# Mutations in a minibinder against ribosomal protein bL9

The target was large ribosomal subunit protein bL9 from Thermodesulfovibrio yellowstonii: MKVILKEDVHGLGRAGQTINVKDGYARNYLLPRGLALIADEKNLKVLEYQKKKFEEQAKKKRQDAESIAERLSALELTIKAKAGEDQKLFGSITAKDIAELLQKEGFLVDKKQINISEPIKRVGEHEVEVKLLSNLSAKLKINVVAE

The starting design was a 94-residue minibinder: SFIDNYPFEFEVEVSEEDRRKFKRKMRRAGRELYRKLRRAKRKGASEEELIKIYDEAFEKSRKEAREEVDLNDDVIAEVLYPFGLLVFLEVLQE

All complexes were modeled, and all binding outcomes were predicted from them rather than measured.

The site combined nonpolar patches with many lysines. The binder's third helix lay against target Ile4, Leu37, Ile38 and Leu47, while its second helix met a target helix bearing Val46, Gln50 and Phe54. Binder loops reached target Ala15, Lys131 and Ser134. Each variant was compared with the baseline, the best design up to that point.

## Phenylalanine in place of Leu71

Phenylalanine in place of Leu71 left the binder on par with the baseline in predicted binding. This loop leucine only grazed target Ser134, and the ring found no lasting partner, so the extra bulk apparently added nothing. Leucine stayed.

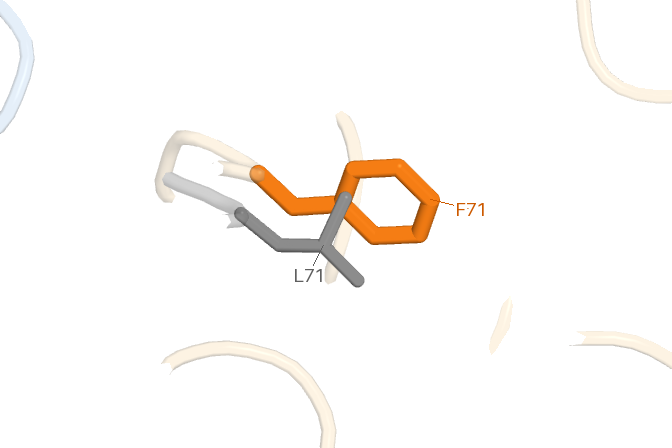
Phenylalanine in place of Leu71, with no target residue near enough to draw; close-ups show old side chains gray, new ones orange and target residues blue. Throughout, dashed lines are the polar contacts of just the one model drawn; the description keeps to bonds found in a majority of the models.

## Tryptophan in place of Gln93

Tryptophan in place of Gln93 produced looser predicted binding and was dropped. The glutamine, late in the third helix, rested against target Ile38 and hydrogen-bonded to its backbone. The variant could not be placed reliably, but a bulky indole plausibly failed to reproduce that bond.

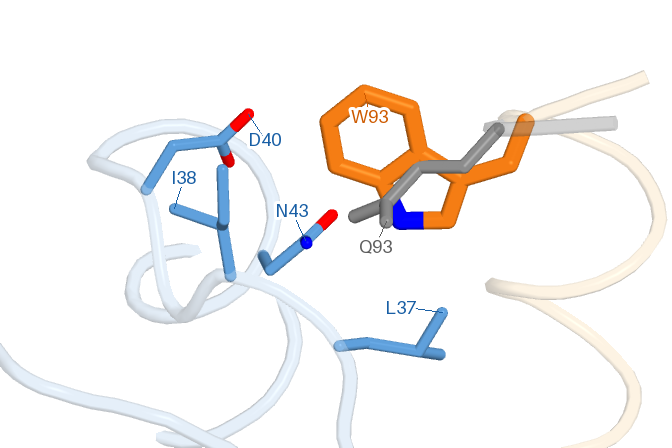
Tryptophan in place of Gln93, with target Leu37, Ile38, Asp40 and Asn43.

## Phenylalanine in place of Gln93

The binder with phenylalanine in place of Gln93 was expected to bind less avidly than the baseline. Its placement was also uncertain. A phenyl ring cannot donate a hydrogen bond to target Ile38, and the two aromatic results together suggested that the slender amide suited this spot. Glutamine remained.

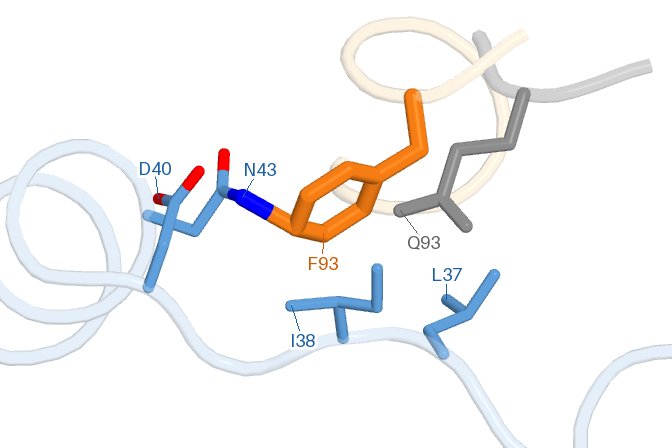
Phenylalanine in place of Gln93, with target Leu37, Ile38, Asp40 and Asn43.

## Tyrosine in place of Leu86

With tyrosine in place of Leu86, predicted binding weakened. The leucine, in the third helix, nestled against target Ile4, Leu5 and Lys6. No dependable complex emerged for tyrosine, whose longer, polar-tipped side chain may have fitted that surface poorly. Leucine was retained.

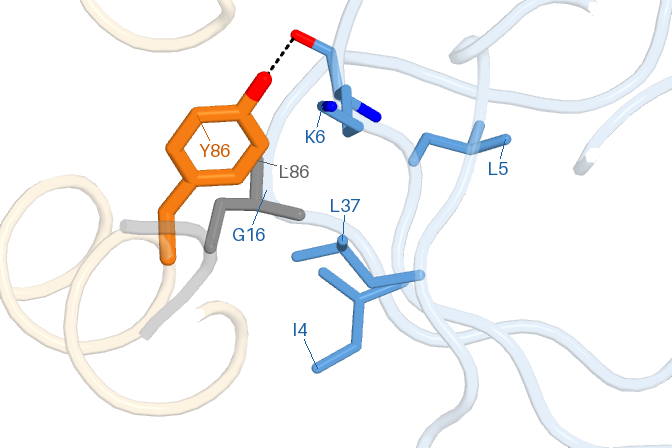
Tyrosine in place of Leu86, with target Ile4, Leu5, Lys6, Gly16 and Leu37.

## Arginine, glutamate and proline in place of Phe8, Asp70 and Leu86

For the variant with arginine in place of Phe8, glutamate in place of Asp70 and proline in place of Leu86, association was predicted to be less favorable. In the baseline, Phe8 touched target Ala15 and Gly16, and Asp70 paired with target Lys131. The new contacts were unresolved. Proline could have disrupted the third helix, but its effect was not isolated. None of the mutations was kept.

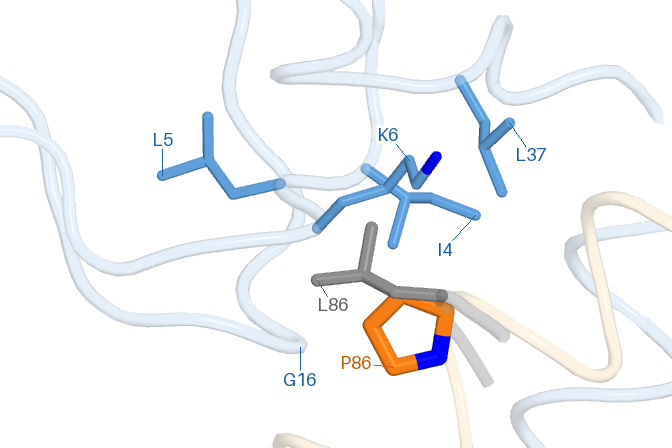
Proline in place of Leu86, with target Ile4, Leu5, Lys6, Gly16 and Leu37.

## Tryptophan, tyrosine and glutamine in place of Leu85, Leu86 and Glu90

For the variant with tryptophan in place of Leu85, tyrosine in place of Leu86 and glutamine in place of Glu90, computed affinity declined. Leu85 had contacted target Ile4, Leu44 and Leu47, and Glu90 had formed a salt bridge with target Lys6. The variant's orientation was doubtful. Tyrosine had already fared poorly alone, so the other mutations could not be judged. The baseline stood.

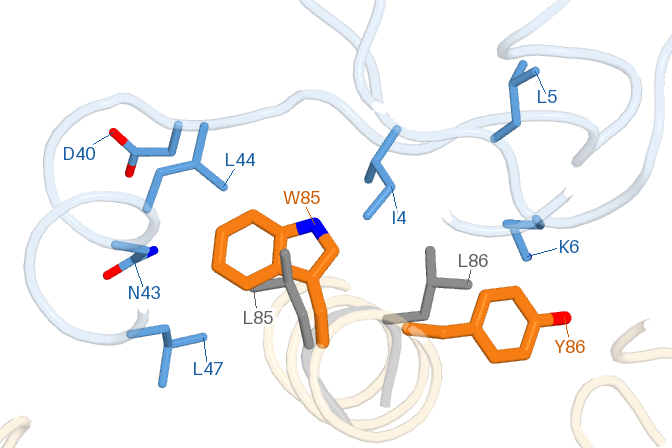
Tryptophan and tyrosine in place of Leu85 and Leu86, overlaid on the earlier pose, with target Ile4, Lys6, Leu44 and Leu47.

## Asparagine in place of Asp70

Asparagine in place of Asp70 made the binder about equal to the baseline in modeled binding. The neutral amide gave up the salt bridge to target Lys131 and the contact with Ser134, suggesting that this loop charge was dispensable. Elsewhere, binder Tyr6 replaced Phe8 against target Ala15 and Gly16. Aspartate stayed.

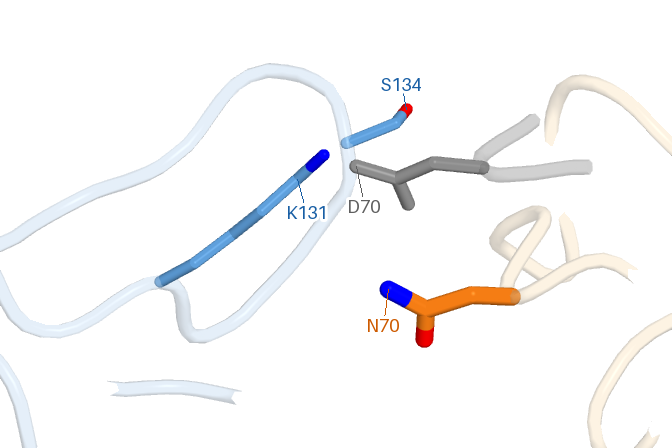
Asparagine in place of Asp70, with target Lys131 and Ser134.

## Glutamate, isoleucine and aspartate in place of Phe2, Pro7 and Gln93

Glutamate in place of Phe2, isoleucine in place of Pro7 and aspartate in place of Gln93 produced looser predicted binding and were discarded. The original residues touched target Lys6, Ala15 and Ile38, respectively. Aspartate lacks glutamine's hydrogen-bond donor, but with simultaneous mutations and no trustworthy structure, the cause remained open.

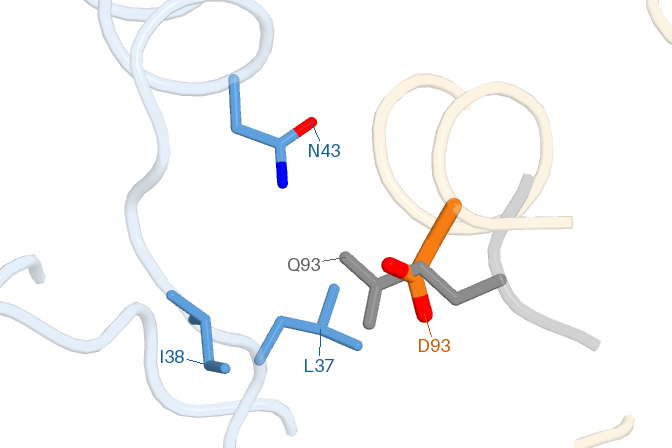
Aspartate in place of Gln93, with target Leu37, Ile38 and Asn43.

## Isoleucine, leucine and arginine in place of Phe2, Phe88 and Glu90

The binder with isoleucine in place of Phe2, leucine in place of Phe88 and arginine in place of Glu90 was expected to bind less avidly. Phe88 had leaned on target Leu47, while Phe2 and Glu90 both met target Lys6. Arginine might have repelled that lysine, although the new arrangement was uncertain and no mutation was tested alone. The baseline was unchanged.

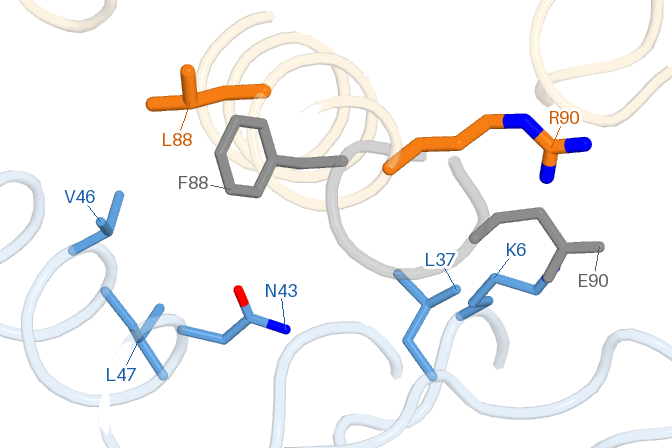
Leucine and arginine in place of Phe88 and Glu90, with target Lys6, Leu37, Val46 and Leu47.

## Leucine in place of Asn72

With leucine in place of Asn72, predicted binding improved, and this variant became the baseline. The loop residue traded a backbone hydrogen bond to target Ser134 for packing against Lys131 and Leu133. Leucine plausibly suited the nonpolar surface that a leucine and a lysine's carbon chain offer.

The binder also shifted, which may have contributed. Its Asp55 paired with target Lys53, its Tyr6 and Phe88 reached target Ala15 and Val46, and its Phe8 and Ile51 lost contacts.

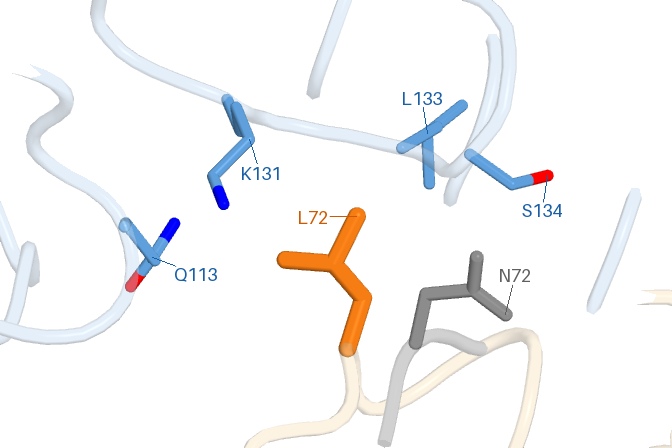
Leucine in place of Asn72, the old binder overlaid on the new pose, with target Gln113, Lys131, Leu133 and Ser134.

## Phenylalanine in place of Tyr81

The variant with phenylalanine in place of Tyr81 was predicted to associate more readily and was carried forward. In the third helix, tyrosine had lain against target Gln50 and Phe54 and hydrogen-bonded to the Lys51 backbone. Phenylalanine packed against all of these without the bond, so the hydroxyl perhaps had not repaid the cost of leaving water. Binder Arg66 also drew near the like-charged target Lys112.

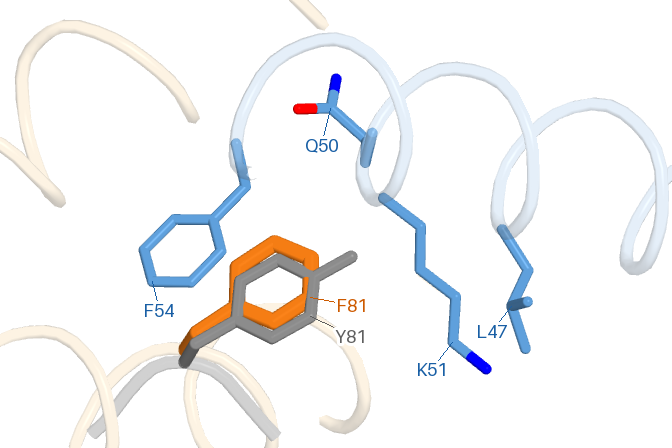
Phenylalanine in place of Tyr81, with target Leu47, Gln50, Lys51 and Phe54.

## Valine in place of Leu72

For the variant with valine in place of Leu72, computed affinity declined. Valine touched target Ser134 instead of Lys131 and Leu133, probably lacking leucine's reach. The binder shifted, gaining contacts with target Ile4, Gly16 and Val46, while its Arg66 lost a salt bridge to target Asp110 and a backbone hydrogen bond to Lys112. Leucine stayed.

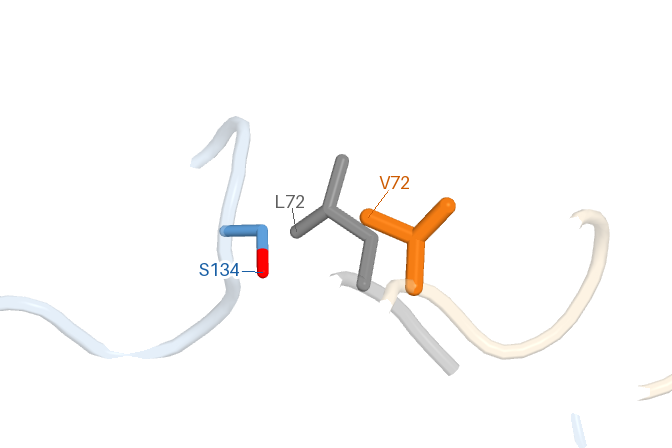
Valine in place of Leu72, the old binder overlaid on the new pose, with target Ser134.

## Leucines in place of Arg66 and Phe88, glutamine in place of Glu90

Leucine in place of Arg66, leucine in place of Phe88 and glutamine in place of Glu90 made the binder superior to the baseline in predicted binding. All were kept.

Leu66, in the second helix, lost the salt bridge to target Asp110 but preserved the backbone hydrogen bond to Lys112 and removed a positive charge beside it. Leu88 only brushed target Val46, where the ring had packed, and Gln90 replaced the salt bridge to target Lys6 with a hydrogen bond. Binder Glu47 and Gln93 gained contacts with target Lys42 and Ile38. Relief of repulsion was a plausible explanation, though no single mutation could be credited.

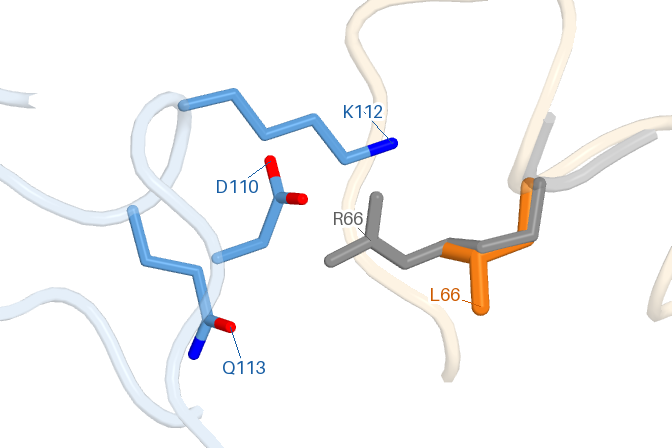
Leucine in place of Arg66, with target Asp110, Lys112 and Gln113.

## Isoleucine in place of Asp73

Isoleucine in place of Asp73 produced looser predicted binding and was dropped. The aspartate, at the start of the third helix, formed a salt bridge with target Lys61, whereas isoleucine scarcely reached Lys61 or Leu133. Binder Leu71 also lost its backbone hydrogen bond to target Lys112. Both losses may have mattered.

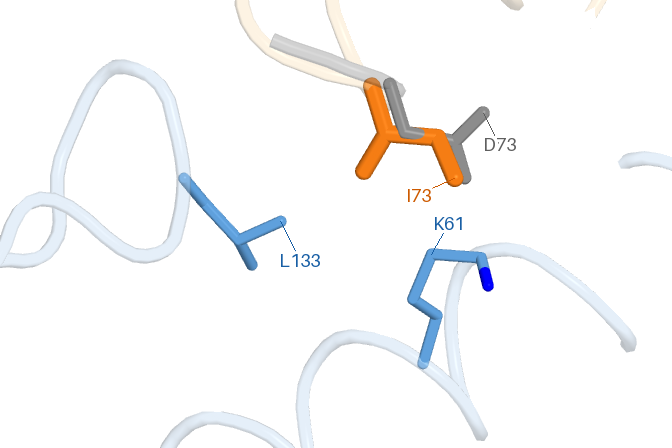
Isoleucine in place of Asp73, with target Lys61 and Leu133.

## Proline in place of Leu72

The binder with proline in place of Leu72 was expected to bind less avidly, so leucine remained. Proline touched target Leu133 and Ser134 but left Lys131, and binder Leu66, Val69 and Leu71 all lost backbone hydrogen bonds to target Lys112. Its rigid ring likely reshaped the loop.

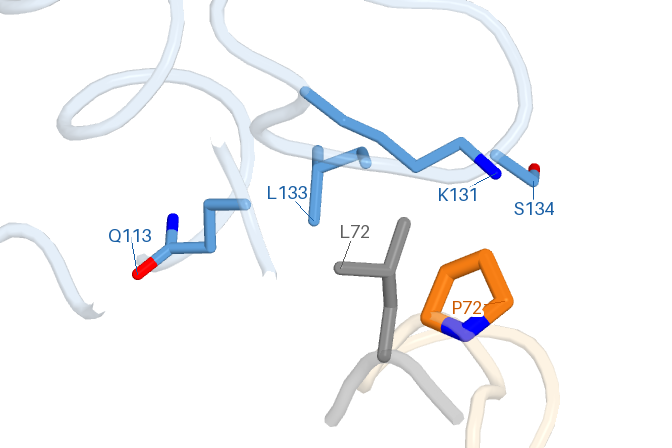
Proline in place of Leu72, with target Gln113, Lys131, Leu133 and Ser134.

## What the predictions favored

The best design carried Leu66, Leu72, Phe81, Leu88 and Gln90, and its predicted binding was far better than the starting design's: SFIDNYPFEFEVEVSEEDRRKFKRKMRRAGRELYRKLRRAKRKGASEEELIKIYDEAFEKSRKEALEEVDLLDDVIAEVLFPFGLLVLLQVLQE

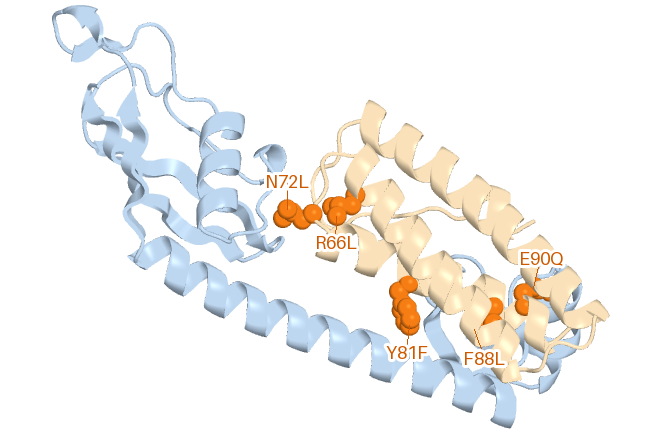
The whole final complex, with the target pale blue, the binder pale orange and side chains that differ from the start as orange spheres.

The predictions favored a nonpolar face on the binder's third helix: phenylalanine at 81 against target Gln50, Lys51 and Phe54, leucines at 85, 89 and 92 around target Val46 and Leu47, and leucine at 86 beside target Lys6. In the preceding loop, they favored leucine at 72 against target Lys131 and Leu133, with a backbone able to hydrogen-bond to target Lys112.

Polar contacts completed the modeled interface. Binder Glu47, Asp55 and Asp73 paired with target Lys42, Lys53 and Lys61, while glutamines at 90 and 93 bonded to target Lys6 and the Ile38 backbone.

The predictions argued against aromatic rings at binder positions 86 and 93, valine or proline at 72, and isoleucine at 73. More tentatively, since the evidence came from combined mutations, they favored keeping positive charge off positions 66 and 90, which faced target lysines.